Q: How does a nanobody grip a surface that mixes charged side chains, aromatic rings and exposed backbone? The target is the bacterial quinol monooxygenase YgiN: MGRVVIACYAPRAGREEELHHLAREHVPRLRAEGLVTGREPIISVATDGTVVEVFEWVSEAAIAAAHESAAVRAMWDEFERVSTYVPIGSLTEAARLFSEFAPLPSVSATPPPGHE

The starting nanobody is: QVQLVESGGGSVQAGGSLRLSCAASGNISSNFVIGWFRQAPGKEREGVAALVLNTGDTYYADSVKGRFTVSLDNAKNTVYLQMNSLKPEDTALYYCAAAHAGGGIEYLDPKYYSYWGQGTQVTVSA

In silico complex, binder last:
């Protein structure tokens, strides 16, 4: 049975863009380890700059396996350098009837191969 | 990359108190959870208490609530387990463990913890 998680990353001052990059890579890197389902994550930003990610682990066993993976622990060390974890309940949006967040900005699409 | 060393175990009469220490070193950060676990002979390792370093939030097994307190000394990078009103049922080998808080863990479940100390014995006589 899959496990849906809400993870909140408060950026350290000046590290917002680095955090955004890591957030976009988070599920792809977990997927490379076979730890998450095919469901795409929802990644958003709170008004205070906290990144909010909703994603799905394959199982509780996959969560446990992540803690033993050198690749996953290295990725979490990267997150540590640029952010701290905060609970969803600390966000102003979480106290409202509908919690509303901005989407994480997209990176620009790769231009078509082109006219050189 | 994280090392944990427990101390403070010993023998005590029922109703007594002990304080266990977990000295942490290496690449430990505010995004870690420190947990106390125990294992009695012939039993599974079970969660006792946990402290989320970032928030200061604490978690306790029902069997120890009101008797045990977990706390942090940032200056010494040490987590304590104060054990009061000890019972013979508290006799076990006590472990300190650390987990990165990523991944949505159950704080009293040992399977989520990556780094473990060697343990300190607590014996409570009737």
């Amino acid at each position: 049975m899959g496990r849906v998680v809400i993870a909140c990353y408060a950026p350290r001052a000046g590290r917002e863009e680095e955090l955004h990059h890591l957030a976009r890579e988070h599920v792809p890197r977990l997927r490379a380890e076979g730890l998450v389902t095919g469901r795409e994550p929802i990644i958003s930003v709170a008004t205070d700059g906290t990144v909010v990610e909703v994603f799905e682990w394959v199982s509780e066993a996959a969560i446990a396996a992540a803690h033993e993976s050198a690749a996953v622990r290295a990725m979490w060390d990267e997150f540590e350098r640029v952010s701290t974890y905060v609970p969803i309940g600390s966000l102003t949006e979480a106290a409202r009837l509908f919690s509303e967040f901005a989407p994480l900005p997209s990176v620009s699409a790769t231009p078509p191969p082109g006219h050189e | 990359q994280v090392q944990l060393v427990e101390s403070g175990g010993g023998s005590v009469q029922a109703g007594g108190s002990l304080r266990l220490s977990c000295a942490a070193s290496g690449n430990i950060s505010s995004n870690f959870v420190i947990g106390w676990f125990r294992q009695a002979p012939g039993k599974e390792r079970e969660g006792v208490a946990a402290l989320v370093l970032n928030t200061g939030d604490t978690y306790y097994a029902d069997s120890v609530k009101g008797r045990f307190t977990v706390s942090l000394d940032n200056a010494k990078n040490t987590v304590y387990l104060q054990m009061n009103s000890l019972k013979p049922e508290d006799t076990a080998l006590y472990y300190c463990a650390a987990a990165h808080a990523g991944g949505g863990i159950e704080y009293l479940d040992p399977k989520y913890y990556s780094y473990w100390g060697q343990g300190t014995q607590v014996t409570v006589s009737a």

A: It must cover the rings while giving buried polar groups partners. Initially, its CDR1 meets target E80 and Y85, while CDR3 reaches target W57, I63, A64, H67, W76 and Y85. All structures here are modelled, and every verdict on binding is a prediction from them, not a measurement. Numbering is sequential along each chain. Mutations are always in the binder, and the parent sequence is the best design so far.

Q: What does H100F do in CDR3?

A: It is predicted to be harmful. Histidine rests against target W76. Phenylalanine keeps a ring but cannot hydrogen-bond, which may matter, though the mutant has no reliable pose to show it.

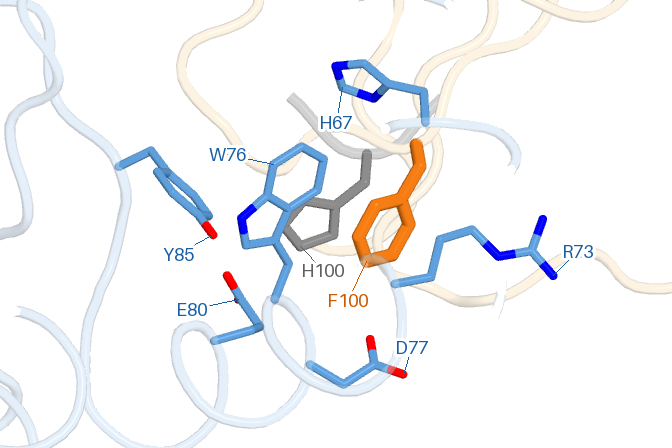
H100F near target W76 and D77, with the old side chain gray, the new one orange and target residues blue. Each close-up shows one of several predicted models, with close polar atoms joined by dashes; the text counts only contacts that most of the models share.

Q: And L53R, in CDR2?

A: It is predicted to be harmless but brings no gain, so it is dropped. Leucine has no lasting target contact, and the mutant's placement is uncertain.

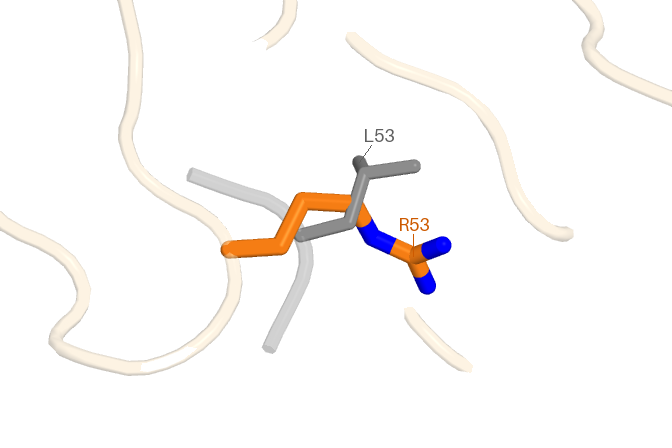
L53R, with no target residue close enough to draw.

Q: What about H100Y with K111R?

A: The predicted effect is negative. These CDR3 positions lie against target W76 and A64, respectively. Both side chains grow, but without a dependable pose neither can be blamed alone.

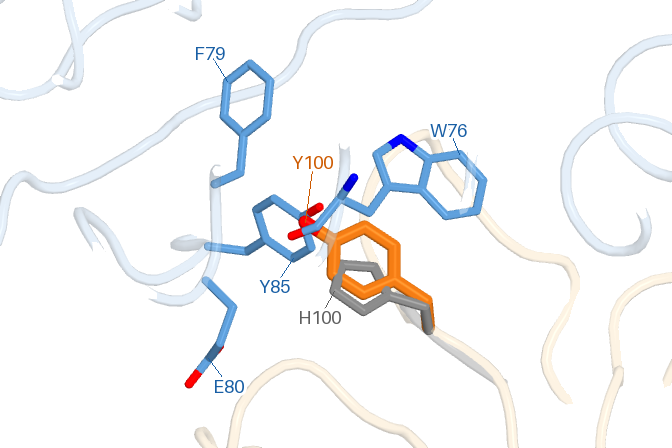
H100Y overlaid on the parent's pose, near target W76 and Y85.

Q: How do S29Y and S30D fare in CDR1?

A: They are predicted to be helpful, and both enter the parent sequence. Y29 still lies against target E80, without serine's hydrogen bond. Where S30 only grazed the target, D30 forms a salt bridge with R12, leans on T84 and hydrogen-bonds to E80 through its own backbone. The charge pairing plausibly offsets D30's closeness to the negative E80 and the loss of binder I105's contact with target H67, though neither mutation is isolated.

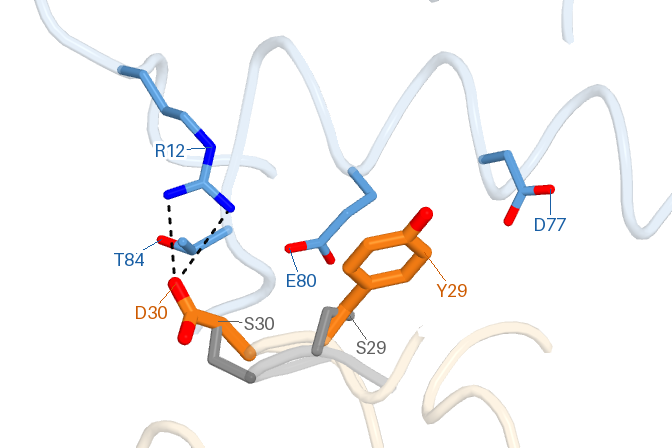
S29Y and S30D beside target R12, D77, E80 and T84.

Q: What follows from H100Q with K111L?

A: They are predicted to destabilize the complex greatly. The ring against target W76 and the charged chain beside target A64 both go. Either loss could matter, and no trustworthy pose emerges.

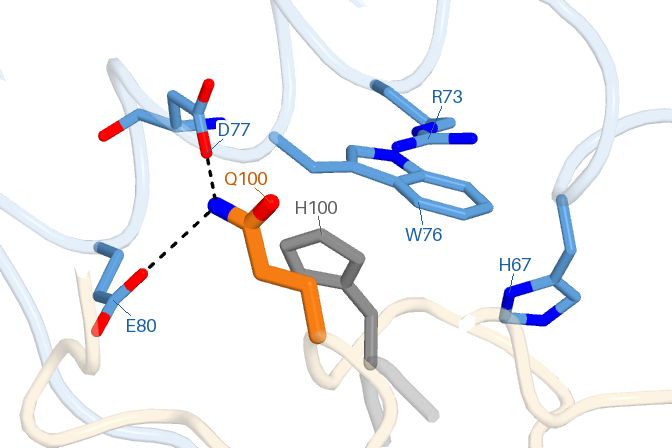
H100Q near target R73, W76 and D77.

Q: What does Y29N do?

A: It is predicted to be harmful. The smaller asparagine may not replace tyrosine's broad contact with target E80, but its own contacts are unresolved.

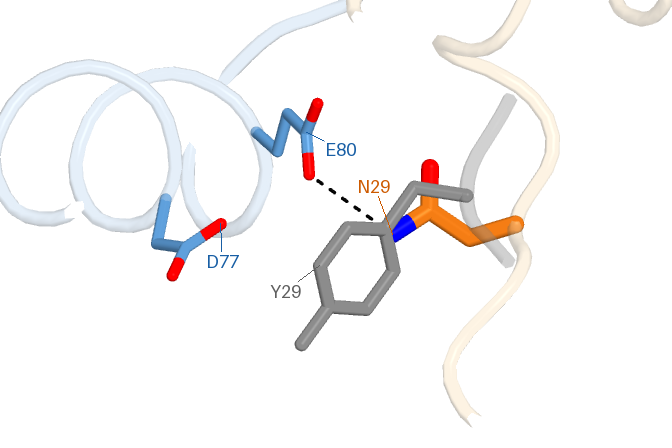
Y29N beside target D77 and E80.

Q: And Y29F with G103Y?

A: Their predicted effect is negative. The ring beside target E80 loses its hydroxyl, while a bulky ring replaces a CDR3 glycine that skims target W57, I63 and W76. Crowding is plausible, but the pose is uncertain.

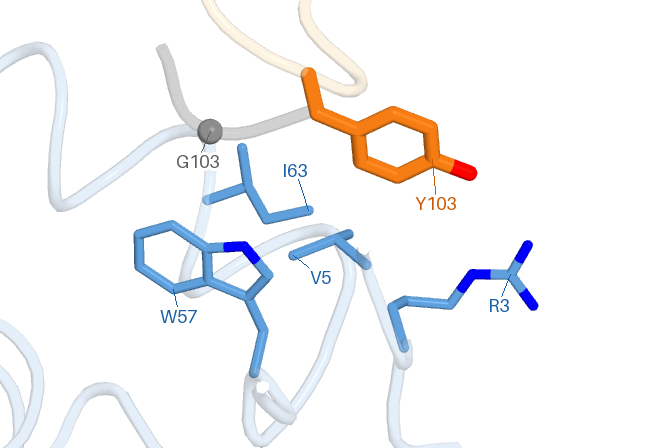
G103Y near target V5, W57 and I63.

Q: How about G103V with S114L?

A: The pair is predicted to be very harmful. Valine adds branching near target W57, and leucine cannot make the hydrogen bond from CDR3's S114 to the backbone of target H67. With no reliable pose, both remain suspects.

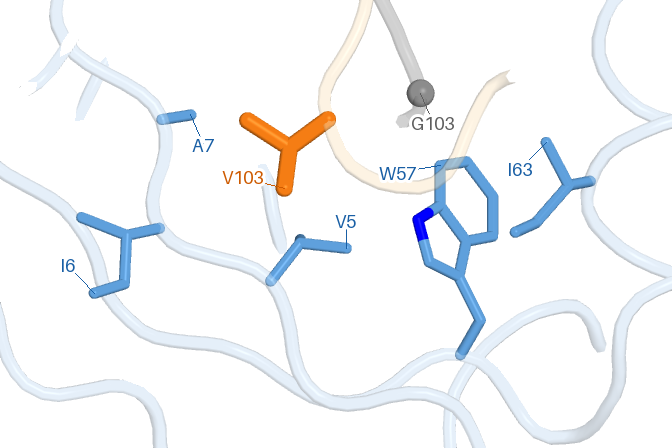
G103V overlaid on the parent's pose, near target V5, W57 and I63.

Q: What happens with T55S and Y113V?

A: The predicted effect is neutral, and the parent sequence stays. Position 55 in CDR2 loses a faint contact with target P87, and 113 in CDR3 brushes target H67 instead of E68. Elsewhere, gains and losses seem to cancel: binder H100 gains a hydrogen bond to target D77, for example, while binder N54 loses one to target Y85's backbone.

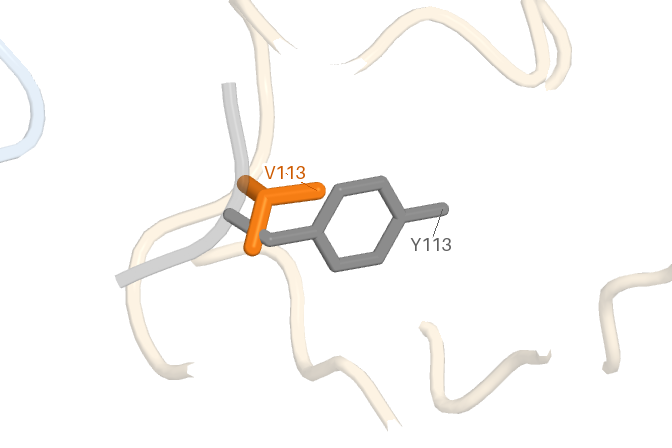
Y113V, with no target residue close enough to draw.

Q: And Y112N with Y113K?

A: They are predicted to destabilize the complex. In CDR3, Y112 covers target I63 and A64 and hydrogen-bonds through its backbone to target H67, whereas Y113 hardly reaches target E68. Losing the Y112 ring seems the likelier cause, though the mutant cannot be placed reliably.

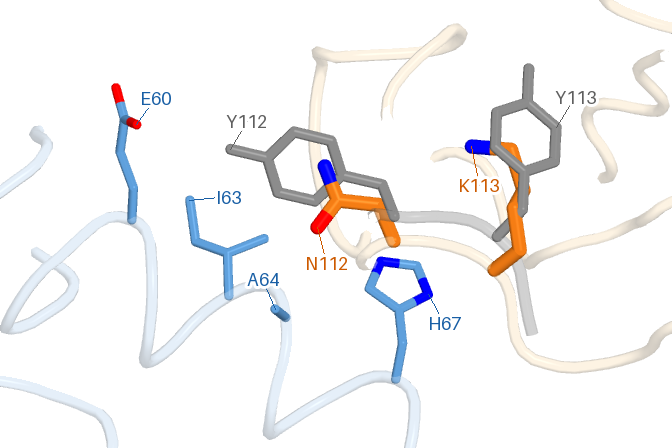
Y112N and Y113K near target E60, I63, A64 and H67.

Q: What of G103R with Y112H?

A: The predicted effect is strongly negative. Arginine brings bulk and charge near target W57 and W76, and histidine offers target I63 and A64 a smaller, more polar ring. No settled pose separates these explanations.

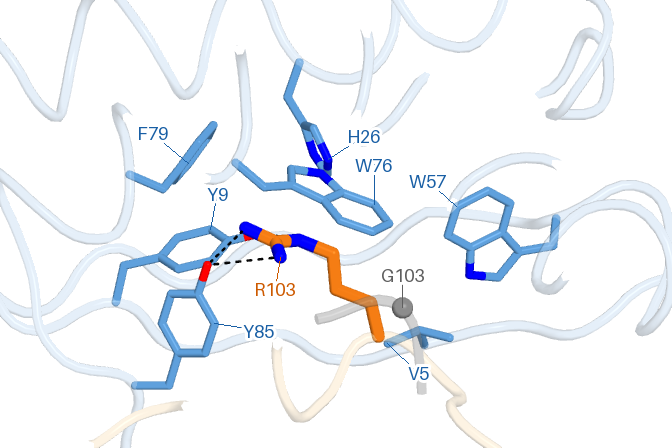
G103R among target V5, W57, W76 and Y85.

Q: How do H100Y and S114D fare together?

A: They are predicted to stabilize the complex greatly, and both are kept. Histidine lay against target W76 alone; Y100 spans R73, W76 and D77 and hydrogen-bonds to D77. D114 trades serine's bond to target H67's backbone for one to its side chain, and forms a salt bridge with target R73. Binder G103 and Y112 also gain hydrogen bonds to target W57 and the E60 backbone, respectively. The new polar pairings probably help, but H100Y fared poorly alongside K111R on the earlier parent, so it cannot be credited alone.

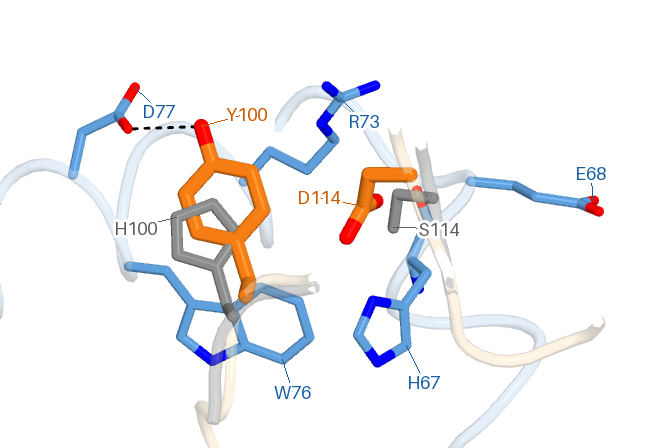
H100Y and S114D beside target H67, R73, W76 and D77.

Q: What does L53R do in this parent sequence?

A: Here it is predicted to be helpful, and it is carried forward. Neither leucine nor arginine holds a steady target contact. Binder D30 and N31 gain hydrogen bonds from their backbones to target E80, although D30's charge sits near E80 and N31 loses its packing there. The contacts do not clearly explain the gain. It may be indirect and, given the earlier neutral result, depend on the surrounding sequence.

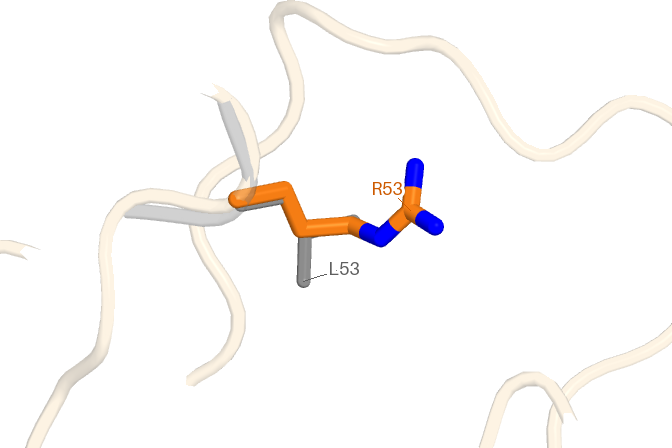
L53R, with no target residue near enough to show.

Q: What about N31L with Y100W?

A: They are predicted to be very harmful. N31 in CDR1 hydrogen-bonds to target E80 and the backbones of target S83 and Y85, which leucine's side chain cannot do. Tryptophan is larger than tyrosine and lacks its hydroxyl for target D77. The mutant's contacts are uncertain, so either could be responsible.

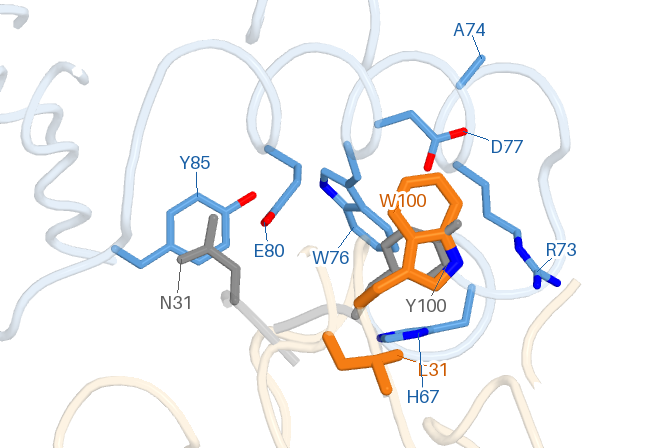
N31L and Y100W overlaid on the parent's pose, near target W76, D77, E80 and Y85.

Q: And Y112R with D114L?

A: They are predicted to destabilize the complex severely. Arginine replaces the ring covering target I63, A64 and H67, and leucine removes the charge paired with target R73. Both are plausible causes, though no dependable pose confirms either.

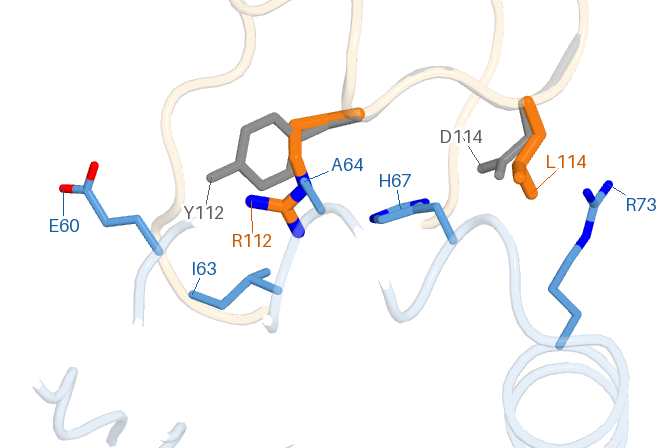
Y112R and D114L overlaid on the parent's pose, near target I63, A64, H67 and R73.

Q: Which design comes out best?

A: The one carrying S29Y, S30D, L53R, H100Y and S114D, which has a confidently modelled interface and is predicted to bind far better than the start: QVQLVESGGGSVQAGGSLRLSCAASGNIYDNFVIGWFRQAPGKEREGVAALVRNTGDTYYADSVKGRFTVSLDNAKNTVYLQMNSLKPEDTALYYCAAAYAGGGIEYLDPKYYDYWGQGTQVTVSA

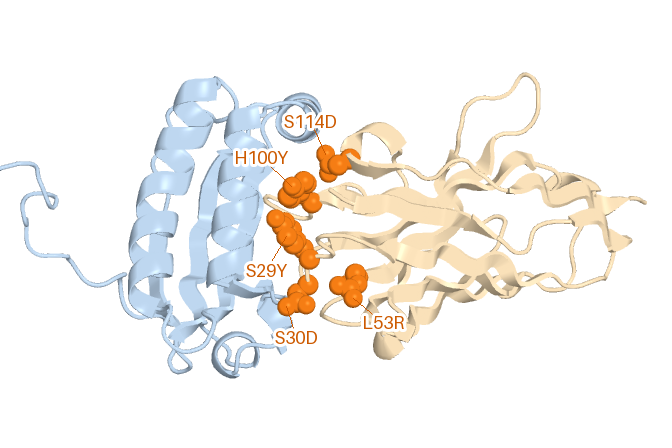
The final complex, with the target pale blue, the binder pale orange and the changed side chains as orange spheres.

Q: What does this target want from a binder?

A: The predictions favor aspartates at binder positions 30 and 114, facing target R12 and R73. They favor tyrosines that both pack and hydrogen-bond: 29 at target D77 and E80, 100 across R73, W76 and D77, and 112 along the helix from E60 to H67. Binder N31 and N54 supply amides for the target strand's backbone around Y85, and R53 seems to help indirectly in this setting.

They disfavor enlarging binder G103, replacing the Y112 ring, putting leucine at 31 or 114, and using phenylalanine, glutamine or tryptophan at 100. Most of that evidence comes from paired mutations with uncertain poses, so each individual warning is tentative.